# Substitutions in a minibinder against a polymerase beta nucleotidyltransferase domain

The binder covers a mostly helical surface near the C-terminus of its target, a polymerase beta nucleotidyltransferase domain-containing protein from the Patescibacteria group. This surface mixes aromatic, aliphatic and charged side chains, and the 93-residue binder meets it with helices 1 and 3.

Target sequence: MKKISKAKIKEIAEKYDINTVYLFGSQAIGDIHENSDYDFAAQFSENIKENKYFDLKLKIMSDIMRLVKSDKVDLVILNEQKSPLALKYRIIKDGKVLFVDDDIKRSRMETRIMSFYFDRQAHLQSLGLASV

Starting binder: SKEEQAKKVKEALENYLKGMIEAADALEKVMAALSSDASEEEKKEAREELGKLVEKLKEKFEKLKEKLEKDPKYKELLELIVGQFAGVQALVS

This is the structural model for those sequences.
Amino acid sequence: MKKISKAKIKEIAEKYDINTVYLFGSQAIGDIHENSDYDFAAQFSENIKENKYFDLKLKIMSDIMRLVKSDKVDLVILNEQKSPLALKYRIIKDGKVLFVDDDIKRSRMETRIMSFYFDRQAHLQSLGLASV
Amino acid sequence: SKEEQAKKVKEALENYLKGMIEAADALEKVMAALSSDASEEEKKEAREELGKLVEKLKEKFEKLKEKLEKDPKYKELLELIVGQFAGVQALVS
Repeated sequence: MKKISKAKIKEIAEKYDINTVYLFGSQAIGDIHENSDYDFAAQFSENIKENKYFDLKLKIMSDIMRLVKSDKVDLVILNEQKSPLALKYRIIKDGKVLFVDDDIKRSRMETRIMSFYFDRQAHLQSLGLASV
Repeated sequence: SKEEQAKKVKEALENYLKGMIEAADALEKVMAALSSDASEEEKKEAREELGKLVEKLKEKFEKLKEKLEKDPKYKELLELIVGQFAGVQALVS
């Protein structure tokens, strides 16, 4: 398994105004198989409007596919409110940070996601609706 | 120096966030115990573990808060961290 170049990730992040890039899933935990997916997550700069996310996501995935020499690449955009909260939490918990521009902006987003996740779990517990 | 201060803030933040993850894992154990045939003793043990981890988190929170208060550039992060820990602490009260 070829190691992912952090220098190349930085170049992609700067090209698309990405504040933070994460690797998560099987690649982050070292459980790599022949058909393993490459699971990335990104936090865009606040300058990027949500209506641009879809087109940028496709371009970023294309650049990452060339970098890792695989078409089995997924990309999660943490800025998207519609993205599942439990998935965002797992990315923060288990993911590896491959690149960060502004640590304060990353920390604010991670703190918000963790707060929403804890509030959701506590609320579900109080209602007896915890996942079974 | 500003570089040394930023390094200390980053270290304190990482330490606090690791403690938050430990607390979240313990909360999930409490939820799992409540939704199973676990004994009342097992449920009590899970809640006690959560409480102990939140007490350790309080120490990490206070160290982080002290460092964030020293520089106005951390104002928004400080507000988020204070609100987050207050919510966690209320959960175990």

All structures and substitution effects are inferred from computational prediction, not measured. Each round modifies the parent sequence, the best design up to that point, and is compared with it.

## Round 1: M20L/V88M

With M20L/V88M, predicted affinity decreases sharply. In the parent, Met20 on helix 1 and Val88 on helix 3 both rest against target Phe118, and Met20 also touches target Met114. The variant has no reliable modelled placement, and the loss cannot be assigned to either substitution alone.

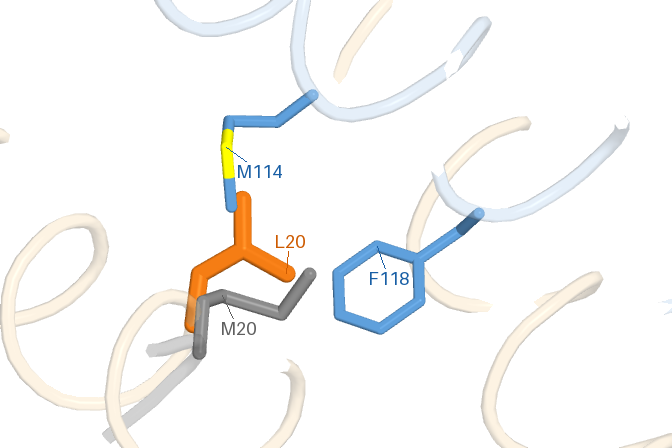
M20L near target Met114 and Phe118, with the old side chain gray, the new one orange and target residues blue. Here and below, any dashes link polar atoms that lie close in one sampled model; the description keeps to bonds found in a majority of the models.

## Round 2: A23Y

A23Y is expected to be a much weaker binder. Ala23 on helix 1 only grazes target Phe118, and with tyrosine the complex becomes uncertain. The site may lack room for an aromatic ring.

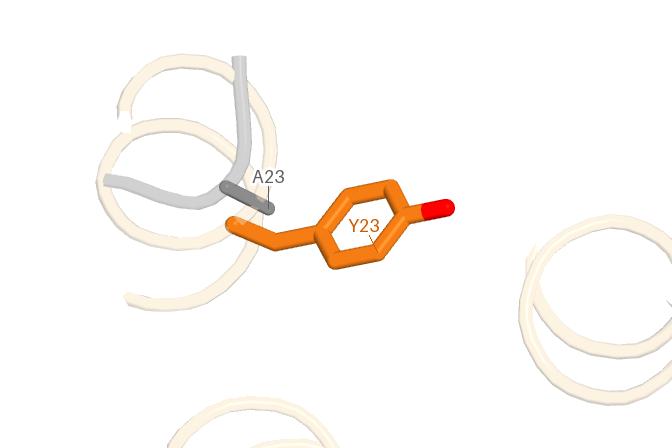
A23Y, with no target residue close enough to be drawn.

## Round 3: Q84M/L91F

Q84M/L91F leaves predicted affinity about the same. On helix 3, Gln84 hydrogen-bonds to target Ser115 and the Thr111 backbone, whereas Met84 packs against both residues. Phe91 keeps the leucine's contact with target Ala122 and adds Phe118 and Gln125. Extra packing may offset the lost hydrogen bonds, but the pair is not retained.

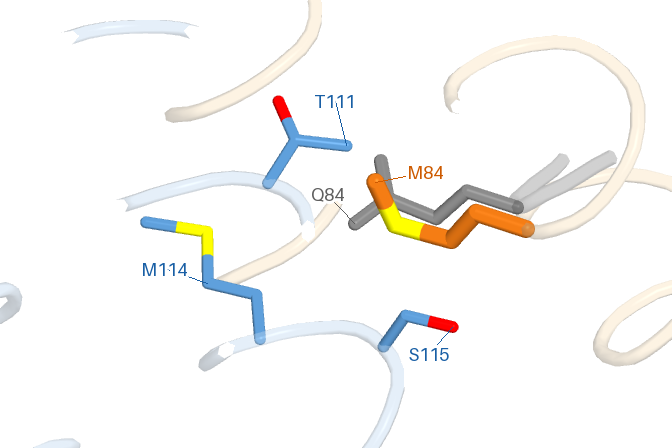
Q84M with target Thr111, Met114 and Ser115.

## Round 4: M20W

Predicted affinity decreases with M20W. Methionine fits against target Met114 and Phe118, while tryptophan yields no dependable binding geometry. Its rigid ring system is plausibly too bulky for this patch.

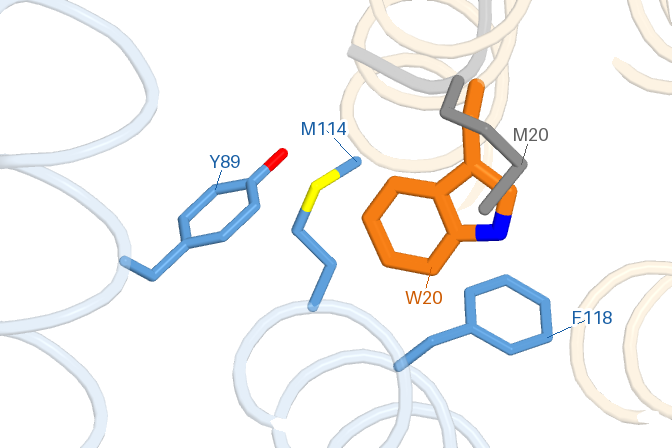
M20W with target Tyr89, Met114 and Phe118.

## Round 5: V30T/L77W

The V30T/L77W variant is expected to be a far weaker binder. Val30 on helix 1 only brushes target Gln125, while Leu77 on helix 3 lies against target Ser107 and Arg108. Tryptophan could crowd the latter site, but the modelled complex is unreliable and the two effects are not separated.

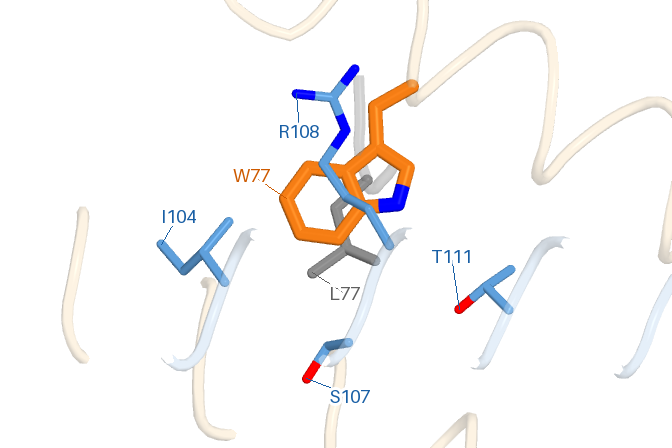
L77W with target Ile104, Ser107, Arg108 and Thr111.

## Round 6: E76Y

E76Y brings a large decrease in predicted affinity. Glu76 on helix 3 packs against target Arg108 and forms a salt bridge with it. Neutral tyrosine cannot supply that charge pairing, which may explain why the variant is not placed with confidence.

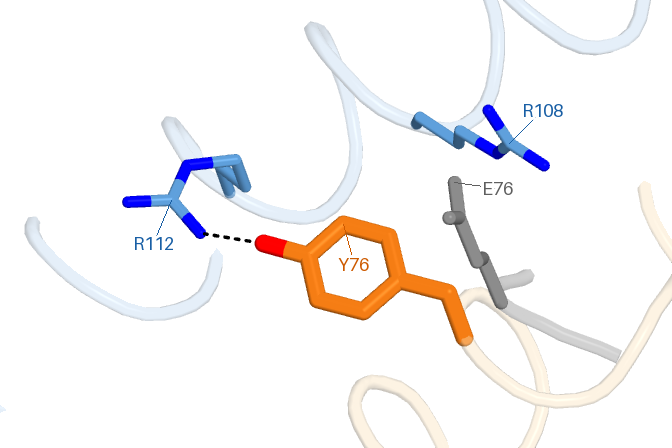
E76Y with target Arg108 and Arg112.

## Round 7: M20V

For M20V, predicted affinity is essentially unchanged. Valine keeps the contact with target Met114 but loses Phe118, and binder Ile21 now also reaches Met114. A smaller hydrophobic residue thus appears tolerable here, though the parent keeps methionine.

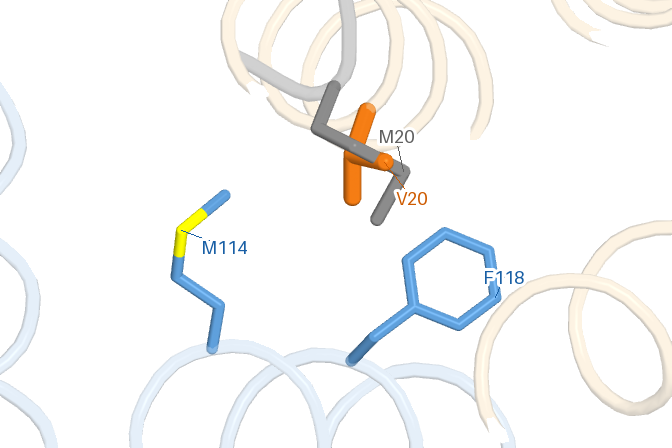
M20V with target Met114 and Phe118.

## Round 8: K73E

K73E is expected to be a weaker binder. Lys73 on helix 3 lies against target Ile104, and the glutamate variant has no well-defined placement. The shorter side chain may cover the isoleucine less well, though the contacts do not settle whether length or charge matters.

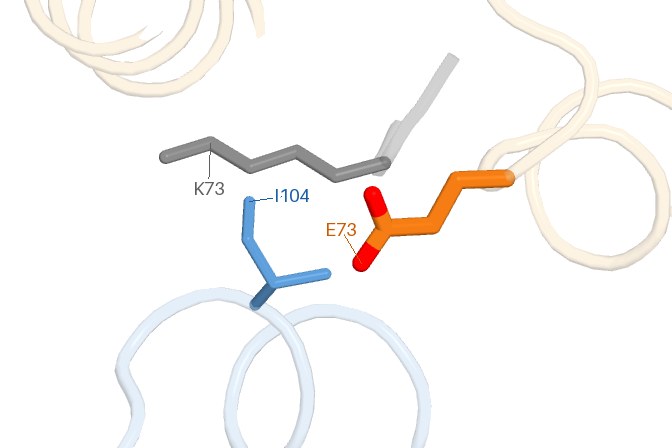
K73E with target Ile104.

## Round 9: L80Q

Predicted affinity decreases steeply on introducing L80Q. Leu80 on helix 3 packs against target Arg108 and Arg112, and with glutamine the complex is uncertain. The neutral amide presumably gives up nonpolar packing without enough compensation.

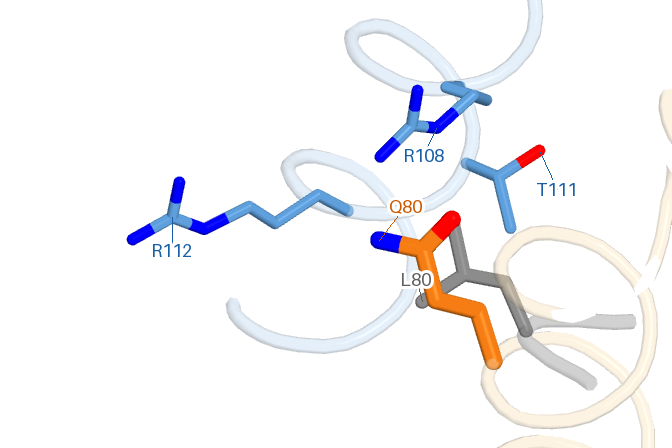
L80Q with target Arg108, Thr111 and Arg112.

## Round 10: L80D

Predicted affinity increases on introducing L80D. Aspartate replaces the leucine's packing with salt bridges to target Arg108 and Arg112, and elsewhere binder Asp25 gains a hydrogen bond to target Tyr89. The contrast with glutamine suggests that negative charge, rather than polarity alone, suits these arginines. This variant becomes the parent sequence.

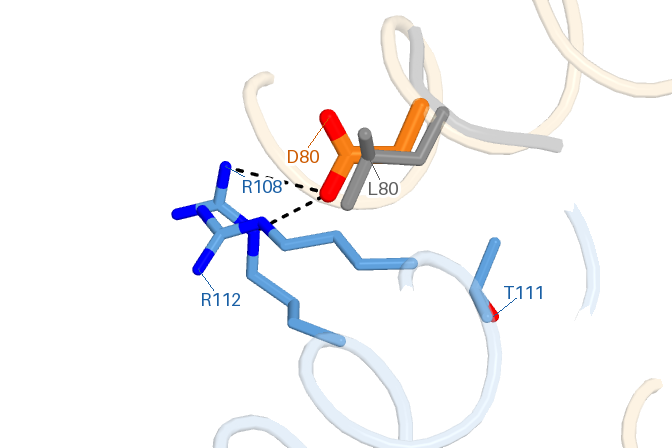
L80D with target Arg108, Thr111 and Arg112.

## Round 11: A23V

A23V makes no appreciable difference to predicted affinity. Valine turns the alanine's marginal contact with target Phe118 into closer packing. The site apparently accepts modest growth, unlike the tyrosine of round 2, but without benefit, so alanine stays.

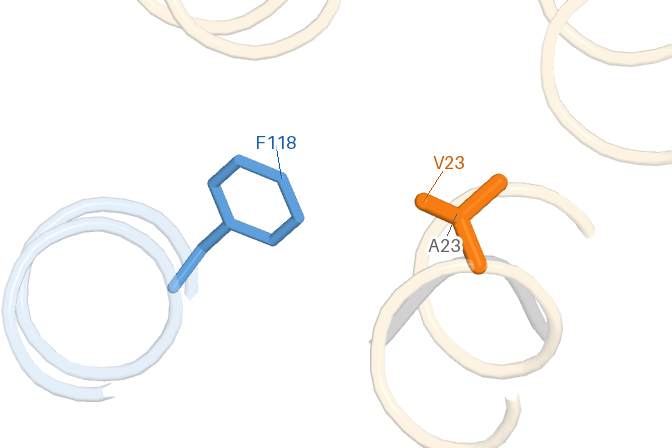
A23V with target Phe118.

## Round 12: L13R

L13R is expected to be a much stronger binder. Leu13 on helix 1 simply packs against target Ser107. Arginine keeps that contact, adds a hydrogen bond to the serine and forms a salt bridge with target Glu110. These polar interactions probably outweigh the nearby like charge of target Arg106.

Elsewhere, binder Leu17 and Ile21 gain contacts with target Ile92 and Tyr89, respectively. Binder Asp80 loses its bridge to target Arg112, and binder Leu34 leaves target Leu129. L13R joins L80D in the parent sequence.

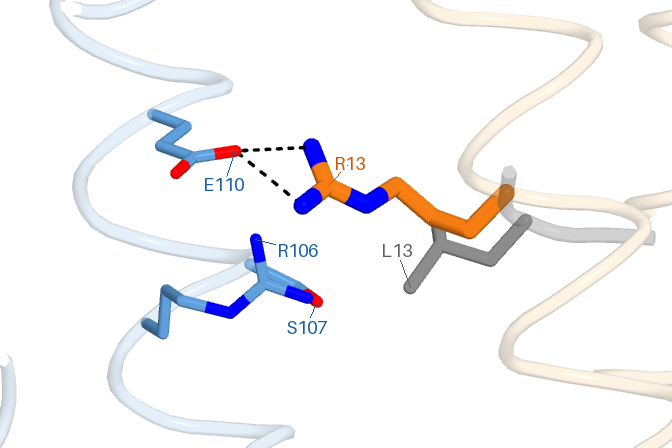
L13R with target Arg106, Ser107 and Glu110.

## Round 13: I21S

With I21S, predicted affinity decreases greatly. Ile21 on helix 1 packs against target Tyr89 and Lys93, and its backbone hydrogen-bonds to Tyr89. Serine scarcely reaches either, and binder Leu17 loses target Ile92, although binder Leu34 regains target Leu129. The site seems to need more nonpolar bulk than serine offers.

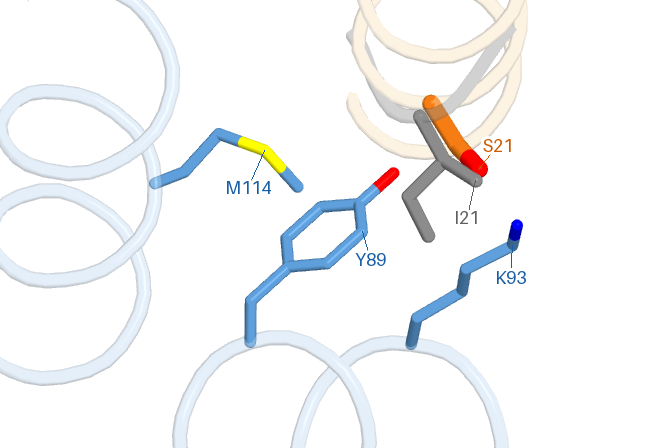
I21S with target Tyr89, Lys93 and Met114.

## Round 14: D25E/E28N

The D25E/E28N variant is expected to be a stronger binder. On helix 1, Glu25 keeps the aspartate's hydrogen bond to target Tyr89 but packs against target Lys93 instead of forming a salt bridge. Asn28 keeps the glutamate's hydrogen bond to target Tyr117 and adds one to Gln121, while binder Ile21 loses its Tyr89 contacts.

An amide can both donate and accept hydrogen bonds, which may suit this site, but neither substitution is tested alone. Both enter the parent sequence.

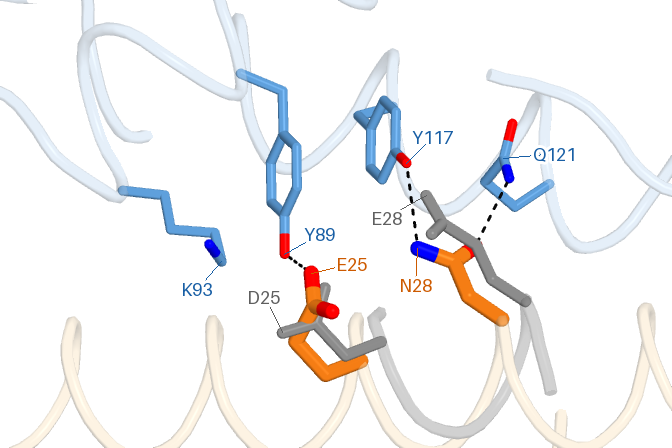
D25E/E28N with target Tyr89, Lys93, Tyr117 and Gln121.

## Round 15: A24L/V30N

A24L/V30N causes a large decrease in predicted affinity. On helix 1 of the parent, Ala24 nestles against target Tyr89, Tyr117 and Phe118, and Val30 contacts target Gln125. The variant sits differently: Leu24 has no stable target contact, while Asn30 packs against and hydrogen-bonds to target Ser107. Leucine may be too large for the aromatic cluster, though the asparagine could also contribute.

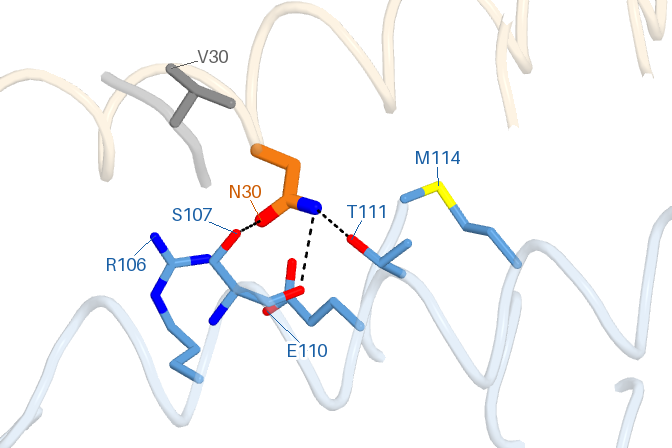
V30N, with the old binder laid onto the new pose, beside target Arg106, Ser107, Glu110, Thr111 and Met114.

## Round 16: L27G

Under L27G, predicted affinity holds roughly steady. Leu27 on helix 1 packs against target Phe118 and Gln121, whereas glycine only skims Gln121. Binder Met31 also loses that glutamine, but the backbone of binder Ala24 gains a hydrogen bond to it, perhaps compensating. The parent keeps leucine.

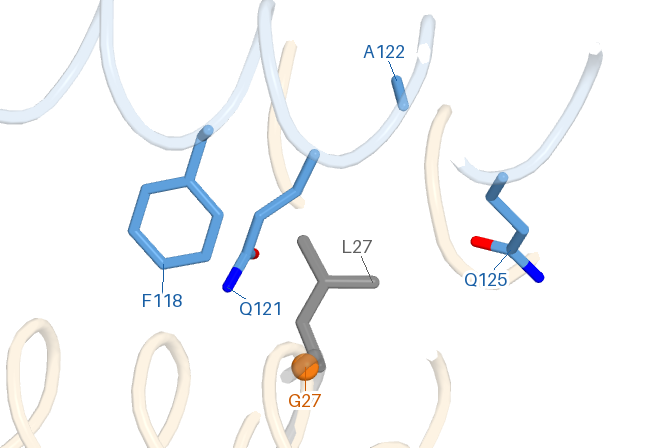
L27G with target Phe118, Gln121, Ala122 and Gln125.

## Round 17: L34M

L34M is expected to bind about as well as the parent sequence. At this helix 1 position, leucine contacts target Gln125, while methionine contacts Leu129 in the target's terminal loop. One peripheral contact seems to replace another, and the substitution is not retained.

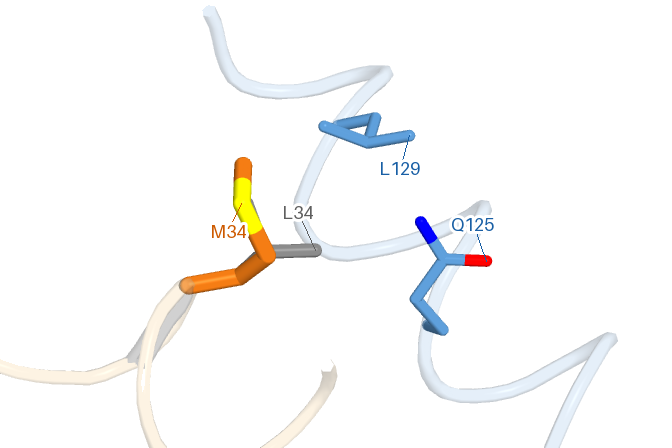
L34M with target Gln125 and Leu129.

## The final design and the target's preferences

The best design, from round 14, carries L13R/D25E/E28N/L80D. It has a confidently modelled interface and is expected to be a much stronger binder than the starting design.

Final binder: SKEEQAKKVKEARENYLKGMIEAAEALNKVMAALSSDASEEEKKEAREELGKLVEKLKEKFEKLKEKLEKDPKYKELLEDIVGQFAGVQALVS

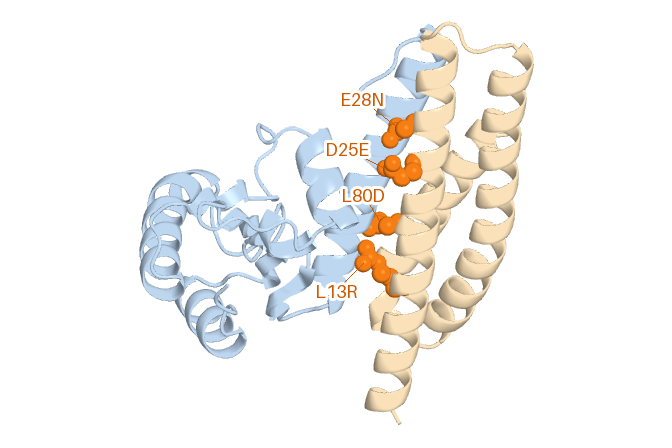
The final complex, with the target pale blue, the binder pale orange and side chains that differ from the start as orange spheres.

The predictions favor a hydrophobic center bordered by matched charges and hydrogen bonds. At the center, binder Leu17, Met20, Ile21, Ala24 and Val88 together cover target Tyr89, Ile92, Met114, Tyr117 and Phe118. Position 21 appears to need nonpolar bulk, position 20 accepts methionine or valine, and positions 23 and probably 24 are best kept small.

Around this center, the predictions favor arginine at binder position 13 for target Ser107 and Glu110, and acidic residues at 76 and 80 for target Arg108. Binder Glu25 and Asn28 are favored as a pair, hydrogen-bonding to target Tyr89, Tyr117 and Gln121. Binder positions 27 and 34, and 84 and 91 changed together, tolerate the alternatives tried without gain.

The single substitutions to avoid, by these predictions, are large aromatics at binder positions 20, 23 and 76, serine at 21, glutamate at 73 and glutamine at 80.